# Antibody Fv variants against ferredoxin MJ0146

The target was the uncharacterized ferredoxin MJ0146 from Methanocaldococcus jannaschii.

Target sequence: MKIEINENFCKGCDICIVVCPRGVFEKSKKLNKKGIYPPIPVNPEKCTKCNLCILQCPDQAISIELSQE

Starting Fv, numbered sequentially along each chain: VH: QVQLVQSGAEVKKPGESVKVSCKASGYNFLSYLMHWVRQAPGQGLEWMGWIFAKIDYTQYNEKFKGRVTITADKSTSTAYMELSSLRSEDTAVYYCARFWREDHYWGQGTTVTVSS VL: DIQMTQSPSSLSASVGDRVTITCKASQNIYDTLAWYQQKPGKAPKLLISSASTLHSGVPSRFSGSGSGTDFTLTISSLQPEDFATYFCQQSSFLLATFGQGTKVEIK

Predicted structure:
């Protein structure tokens, strides 16, 4: 299971952090090349696959893959 | 210390609108959802919706969709809930609340009375 | 949509009694459940978060247990100040859903 943030799309709004009931994401402490603090999946093992983060992301920047571990 | 301070009690007639304010202090208003919950006399708690003020993004309980509007003013750290087309069954105490893991805070409540 | 069902709807107990209130979720909510106490004319007060975590300043006679769909609030020795209505809340940030409440009356 792999949770990915497409930094080409993400604008750093933090909705995924605030809606996740399991605390999967935290805000990065370092700016990326686009000048934003993107979310980082710091607790991917807590993910319940509820898709709240995917559904609420206005930038459609979040994906969850099952084939890579 | 987190505080949520709401506007005062309101008396309304059926068909009118009411707008309740909730001023947040003691935390970063833009980092959390602000919820609105109501409680009719002798009844349980009923979730109305939330706003994420950072991006002006809302989610509503389907029961109230079309009658409720939740907004925020970032510069004053204040959330608003407006309920239109009021009915007698909308008589309730209205709360703003911040629900975050172990840190849950409630406003003091705003009594709205709808009577002819 | 997650439904939260509490039981009982009300109960009467004596000071010193052990009181148990249950809350059932319509689907798995893991441990994302909070318990609140509410006295007349007051906003709800958080007792328990994450199913079992006692909130700061809450007396140790309160405890929470459960996970998945079945949750319990226990008051090990009821005190006069525990007269109140108790609510469970599914603590997902997307859909805050409440149980219908349990009124605890002290004889």
């Amino acid at each position: 299971m792999k949770i990915e943030i497409n930094e080409n799309f993400c604008k750093g709004c933090d909705i995924c952090i605030v809606v996740c009931p399991r605390g999967v994401f935290e805000k990065s402490k370092k700016l990326n090349k686009k000048g934003i603090y993107p979310p980082i999946p710091v607790n991917p093992e807590k993910c319940t696959k509820c898709n709240l983060c995917i559904l609420q992301c206005p930038d459609q920047a979040i994906s969850i893959e099952l084939s890579q571990e | 210390q987190v505080q949520l301070v709401q506007s005062g009690a309101e008396v309304k007639k059926p068909g009118e609108s009411v707008k309740v304010s909730c001023k947040a202090s003691g935390y970063n208003f833009l980092s959390y959802l602000m919820h609105w919950v109501r409680q009719a006399p002798g009844q349980g708690l009923e979730w109305m919706g939330w706003i994420f003020a950072k991006i002006d993004y809302t989610q509503y309980n389907e029961k109230f969709k079309g009658r409720v509007t939740i907004t925020a003013d970032k510069s004053t750290s204040t959330a608003y809930m407006e309920l239109s087309s009021l009915r007698s069954e909308d008589t309730a105490v209205y709360y703003c609340a911040r629900f975050w893991r172990e840190d849950h805070y409630w406003g003091q409540g705003t009594t709205v009375t709808v009577s002819s | 949509d997650i439904q939260m069902t509490q039981s009982p709807s009300s109960l009467s107990a004596s000071v010193g009694d052990r009181v148990t209130i249950t809350c059932k979720a319509s689907q798995n909510i893991y441990d994302t459940l909070a318990w609140y106490q509410q006295k007349p004319g007051k906003a709800p007060k958080l007792l328990i978060s994450s199913a079992s975590t006692l909130h700061s300043g809450v007396p140790s006679r309160f405890s929470g247990s459960g996970s998945g769909t079945d949750f319990t609030l226990t008051i090990s020795s009821l005190q006069p100040e525990d007269f109140a209505t108790y609510f469970c809340q599914q603590s997902s940030f997307l859909l805050a859903t409440f149980g219908q409440g349990t009124k605890v009356e002290i004889k």

Binding was never measured, and every structure and outcome here is a computed prediction.

## 1. VL Y30R, F93Y and L94M

This variant was predicted to bind worse than the starting design, which remained the current lead. VL Tyr30 had rested on target Thr48 and VL Leu94 on target Leu52 and Gln56, while VL Phe93 had no stable contact. The variant could not be placed reliably, and no single swap could be blamed.

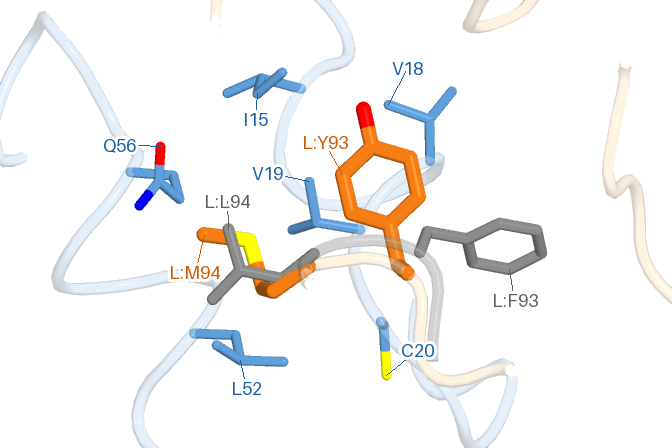
VL L94M and F93Y overlaid on the earlier pose near target Val18, Leu52 and Gln56, with old side chains gray, new ones orange and target residues blue. These views use one predicted model apiece and draw its polar contacts as dashes; a bond that most other predictions lack is treated as absent in the text.

## 2. VH F52Y

This CDR-H2 swap enhanced predicted binding and became the current lead. Like phenylalanine, VH Tyr52 lay against target Asp14, Ile15 and Val18, but it also packed against target Cys13 and hydrogen-bonded to its backbone. The added hydroxyl probably supplied a polar anchor without sacrificing the ring's packing.

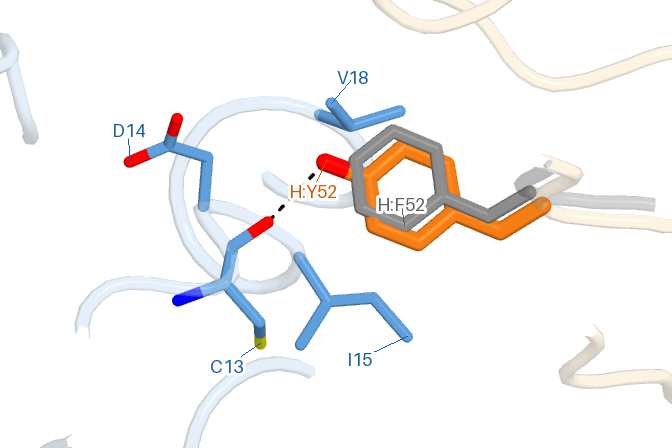
VH F52Y with target Cys13, Asp14, Ile15 and Val18.

## 3. VH Y52Q

The prediction for VH Y52Q was far worse, and VH Tyr52 stayed. No dependable pose emerged. Glutamine can donate hydrogen bonds, but presumably could not replace a broad ring against target Ile15 and Val18.

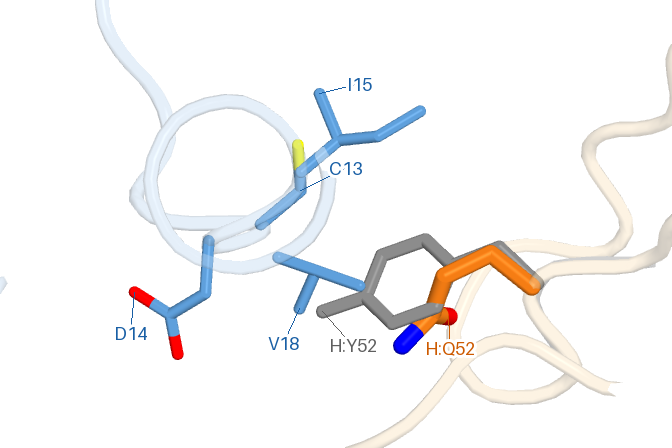
VH Y52Q overlaid on the earlier pose, with target Cys13, Asp14, Ile15 and Val18.

## 4. VL L95P

The VL L95P variant was a better predicted binder and became the current lead. Neither residue at this CDR-L3 position held a contact with the target. Elsewhere, VH Leu33 gained target Val19 and VL Leu94 lost target Gln56. Proline restricts the backbone, so it may have helped by shaping the loop.

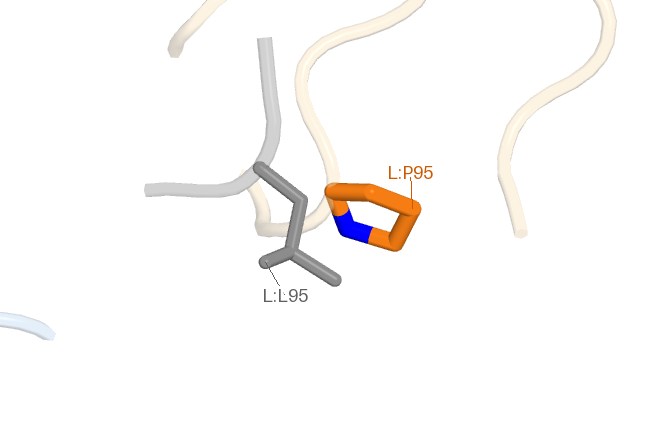
VL L95P, with no target residue close enough to draw.

## 5. VH Y32G

Modelled binding was diminished by VH Y32G, which was dropped. Both residues only grazed target Val18, so the contacts did not explain the loss. Glycine may have left CDR-H1 less well supported.

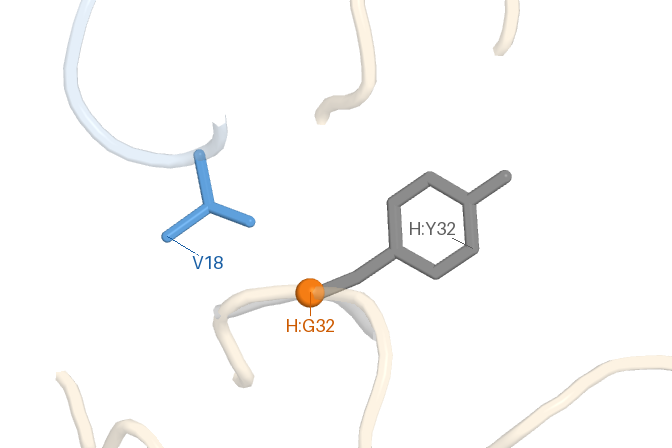
VH Y32G with target Val18.

## 6. VH K54N

In a word, the forecast for VH K54N was worse, and the lysine was kept. VH Lys54 had packed against target Cys13 and formed a salt bridge with target Asp14, despite the like charge of target Lys27 nearby. The shorter, neutral asparagine held no contact, and VH Tyr52 lost its backbone hydrogen bond. These losses apparently outweighed new contacts from VH Ile55, Tyr57 and Arg101.

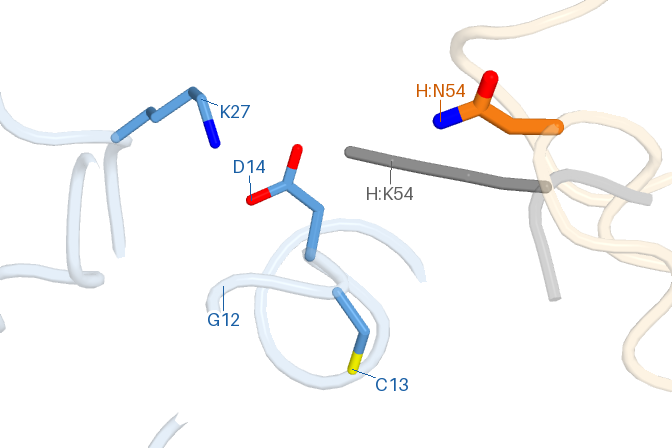
VH K54N with target Gly12, Cys13, Asp14 and Lys27.

## 7. VH Y57R and VL T32V

This variant was predicted to be a better binder, and both swaps entered the current lead. VH Tyr57 had packed against target Ile15 and Gln56. Arginine kept the Ile15 contact and hydrogen-bonded to Gln56, including its backbone, as suits a long side chain with several donors. VL Val32 touched target Arg22 just as threonine had. VH Ile55 gained target Ile15, while VH Gln59 lost packing on target Gln56. The new hydrogen bonds were a plausible cause, but neither swap was tested alone.

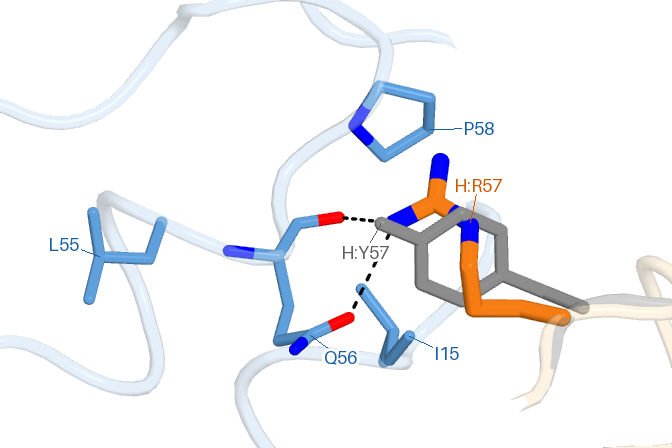
VH Y57R with target Ile15, Leu55, Gln56 and Pro58.

## 8. VH L30T

Predicted binding was essentially unaffected by VH L30T, and the current lead stood. Neither side chain at this CDR-H1 position engaged the target.

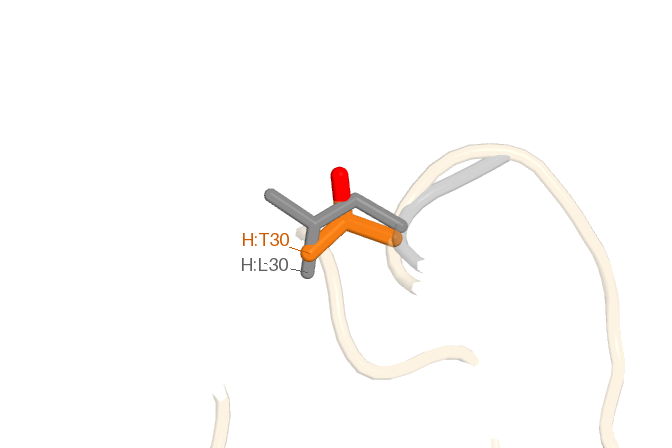
VH L30T, with no target residue within drawing range.

## 9. VH W100G

The computed verdict on VH W100G was worse, so it was discarded. In CDR-H3, VH Trp100 had covered Ile17 and Val18 on a target helix, and glycine left no side chain to do so. VH Arg101 picked up target Pro21, Arg22 and Gly23, which apparently did not make up for the lost hydrophobic packing.

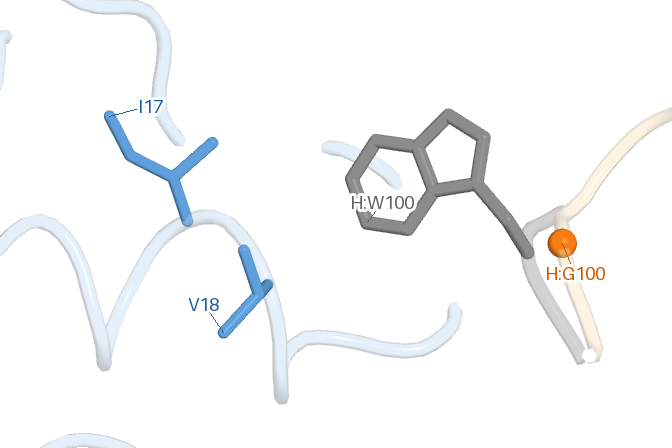
VH W100G with target Ile17 and Val18.

## 10. VH I55F and VL V32D

This variant was a far worse predicted binder than the current lead and was set aside. VH Ile55 had fitted against target Cys13, Ile15 and Pro58, and VL Val32 against target Arg22. The variant had no trustworthy pose. The ring may have been too bulky, or the aspartate poorly placed beside VL Asp31, but the effects could not be separated.

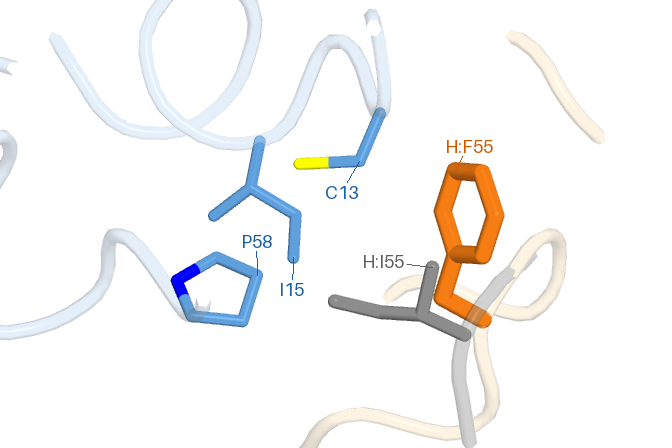
VH I55F with target Cys13, Ile15 and Pro58.

## 11. VL I29V, S92L and A96H

Together these swaps enhanced modelled binding, and all three joined the current lead. VL Ser92 had only brushed target Pro21, Thr48 and Cys50, whereas the larger, nonpolar leucine packed against Thr48. VL positions 29 and 96 had no lasting contact before or after. VL Val32 gained target Pro21, VH Arg57 added a hydrogen bond to the backbone of target Leu55, and VH Gln59 traded its hydrogen bond to target Gln56 for packing. The credit could not be assigned to one swap.

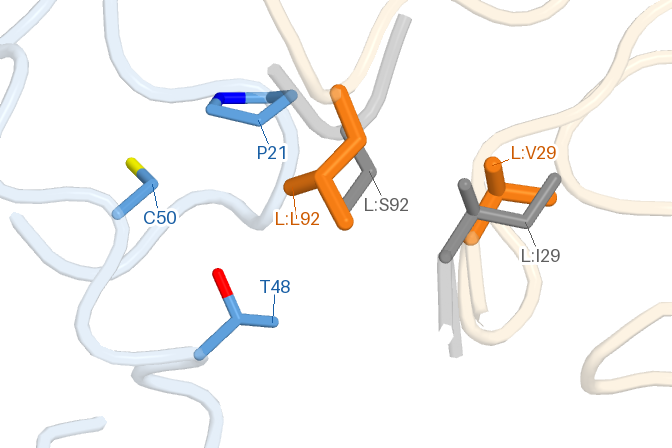
VL S92L and I29V with target Pro21, Thr48 and Cys50.

## 12. VL T53S and F93Y

The prediction for this pair was neutral, and neither was adopted. VL position 53, in CDR-L2, stayed out of contact. VL Tyr93 packed against target Cys50, which phenylalanine had only skimmed, while VH Arg57 lost its bond to target Leu55 and its packing on target Gln56.

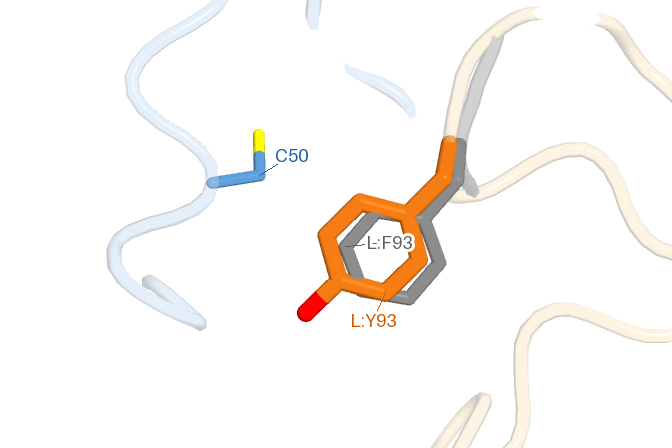
VL F93Y with target Cys50.

## 13. VH D56S

The VH D56S variant was expected to bind about as well as the current lead, which was retained. Although its CDR-H2 neighbors touched the target, this position did not, which probably explained why its charge was dispensable.

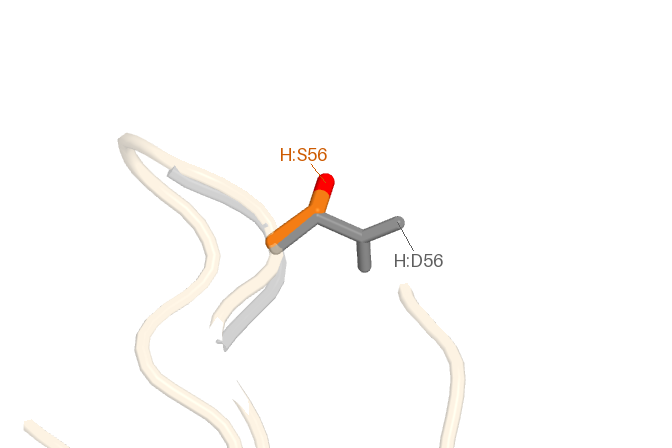
VH D56S, with no target residue near enough to show.

## 14. VH L33Y and R101K

Predicted binding was greatly diminished by this pair, and both swaps were dropped. VH Tyr33 kept leucine's contacts with target Val18 and Val19, added target Ile15 and Gln56, and hydrogen-bonded to Gln56. VH Lys101, however, lost arginine's salt bridge to target Glu26, and VH Tyr52 came away from target Asp14. The lost salt bridge or crowding by the new ring could have been responsible. Extra contacts at one position did not guarantee a better design.

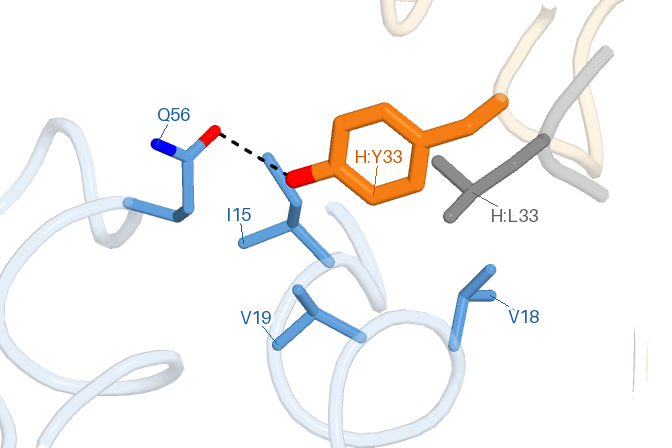
VH L33Y with target Ile15, Val18, Val19 and Gln56.

## 15. VL T53S

On its own, VL T53S was neutral in the model and was not kept. Removing a methyl group at this position made and broke no target contact.

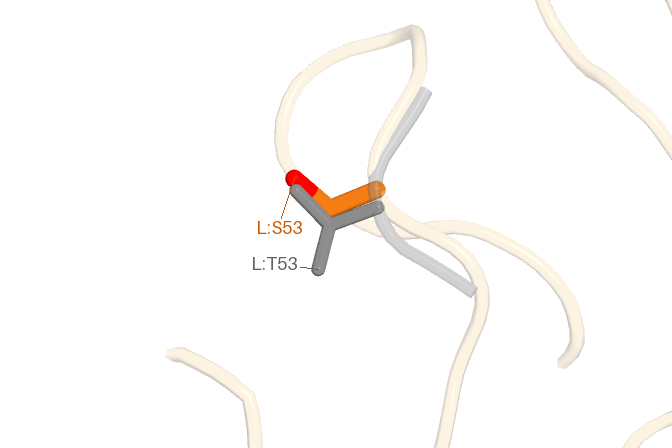
VL T53S, with no target residue close enough to draw.

## 16. VH Y52I, VH K54Q and VL D31Y

This variant was predicted to be a far worse binder, leaving the current lead in place. It removed the ring and hydroxyl of VH Tyr52 and the charges that paired VH Lys54 with target Asp14 and VL Asp31 with target Arg22. No reliable pose remained. That fitted the earlier losses at VH positions 52 and 54, though each swap's share was unknown.

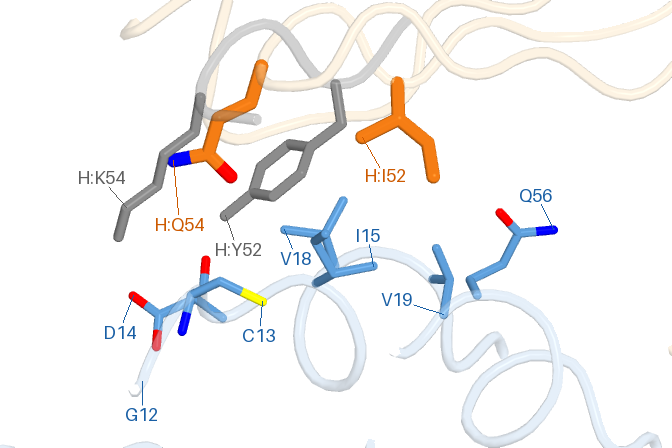
VH Y52I and K54Q with target Cys13, Asp14, Ile15 and Val18.

## 17. VH L30T and F99L

Computed binding was largely unaffected by these swaps, and neither was carried forward. Neither position held a target contact. VH Arg57 again lost its bond to target Leu55 and its packing on target Gln56, while VH Lys54 was no longer close to target Lys27.

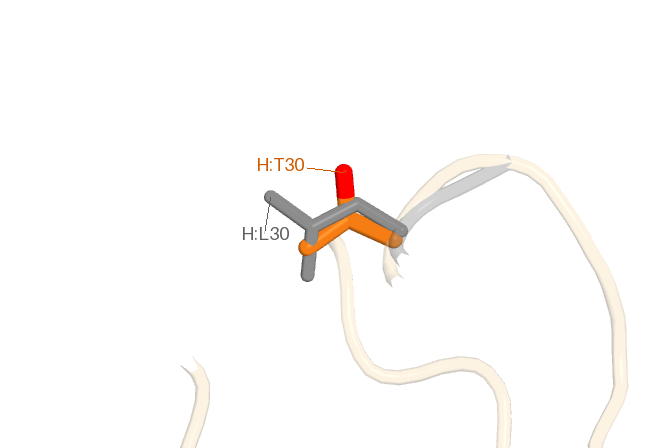
VH L30T, with no target residue within drawing range.

## 18. VL F93Y

Alone, VL F93Y came out neutral in the prediction and was not adopted. Tyrosine again packed against target Cys50, without evident benefit. This hinted that the loss in variant 1 came from the other swaps, although the background had since changed.

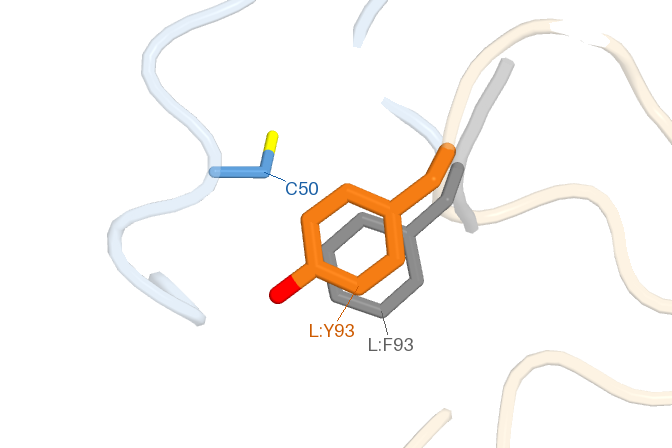
VL F93Y with target Cys50.

## The best design

Variant 11 was the best overall, with a confidently modelled interface and far better predicted binding than the start. It carried VH F52Y and Y57R, and VL I29V, T32V, S92L, L95P and A96H.

Final sequence: VH: QVQLVQSGAEVKKPGESVKVSCKASGYNFLSYLMHWVRQAPGQGLEWMGWIYAKIDRTQYNEKFKGRVTITADKSTSTAYMELSSLRSEDTAVYYCARFWREDHYWGQGTTVTVSS VL: DIQMTQSPSSLSASVGDRVTITCKASQNVYDVLAWYQQKPGKAPKLLISSASTLHSGVPSRFSGSGSGTDFTLTISSLQPEDFATYFCQQSLFLPHTFGQGTKVEIK

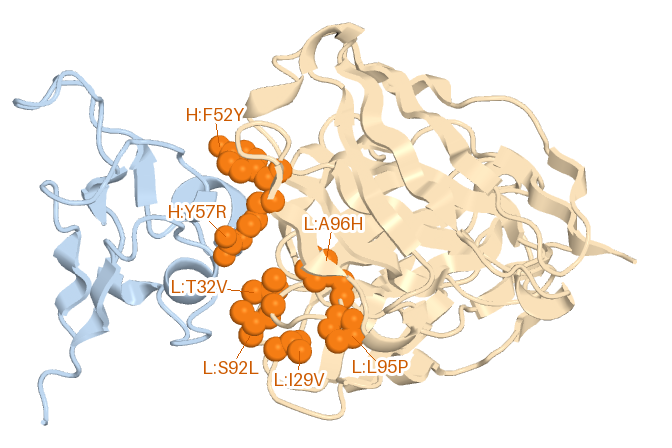
The final complex, with the target pale blue, the binder pale orange and side chains that differ from the start as orange spheres.

## What this target wants from a binder

The predictions favored hydrophobic cover over the target's helical Ile15, Ile17, Val18 and Val19, supplied by VH Leu33, Trp50, Tyr52, Ile55 and Trp100. VH position 52 did best with a ring whose hydroxyl reached the backbone of target Cys13, and VH position 100 preferred tryptophan to glycine.

Around that patch, the favored design paired charges: VH Lys54 with target Asp14, VH Arg101 with target Glu26, and VL Asp31 with target Arg22. VH Arg57 offered hydrogen bonds to target Leu55 and Gln56, while VL Tyr30, Val32 and Leu92 packed along the target's loops at Pro21, Arg22 and Thr48. Of these, only VH Lys54 was tested singly. Proline was favored at VL position 95 without direct contact, and the swaps tried at VH 30, 56 and 99 and VL 53 and 93 made little difference in variants 8, 12, 13, 15, 17 and 18.

The predictions argued against removing the rings at VH 32, 52 or 100, or giving up salt bridges. Bulkier aromatics at VH 33 or 55 and aspartate at VL 32 also warranted caution, though each fared badly only alongside another swap.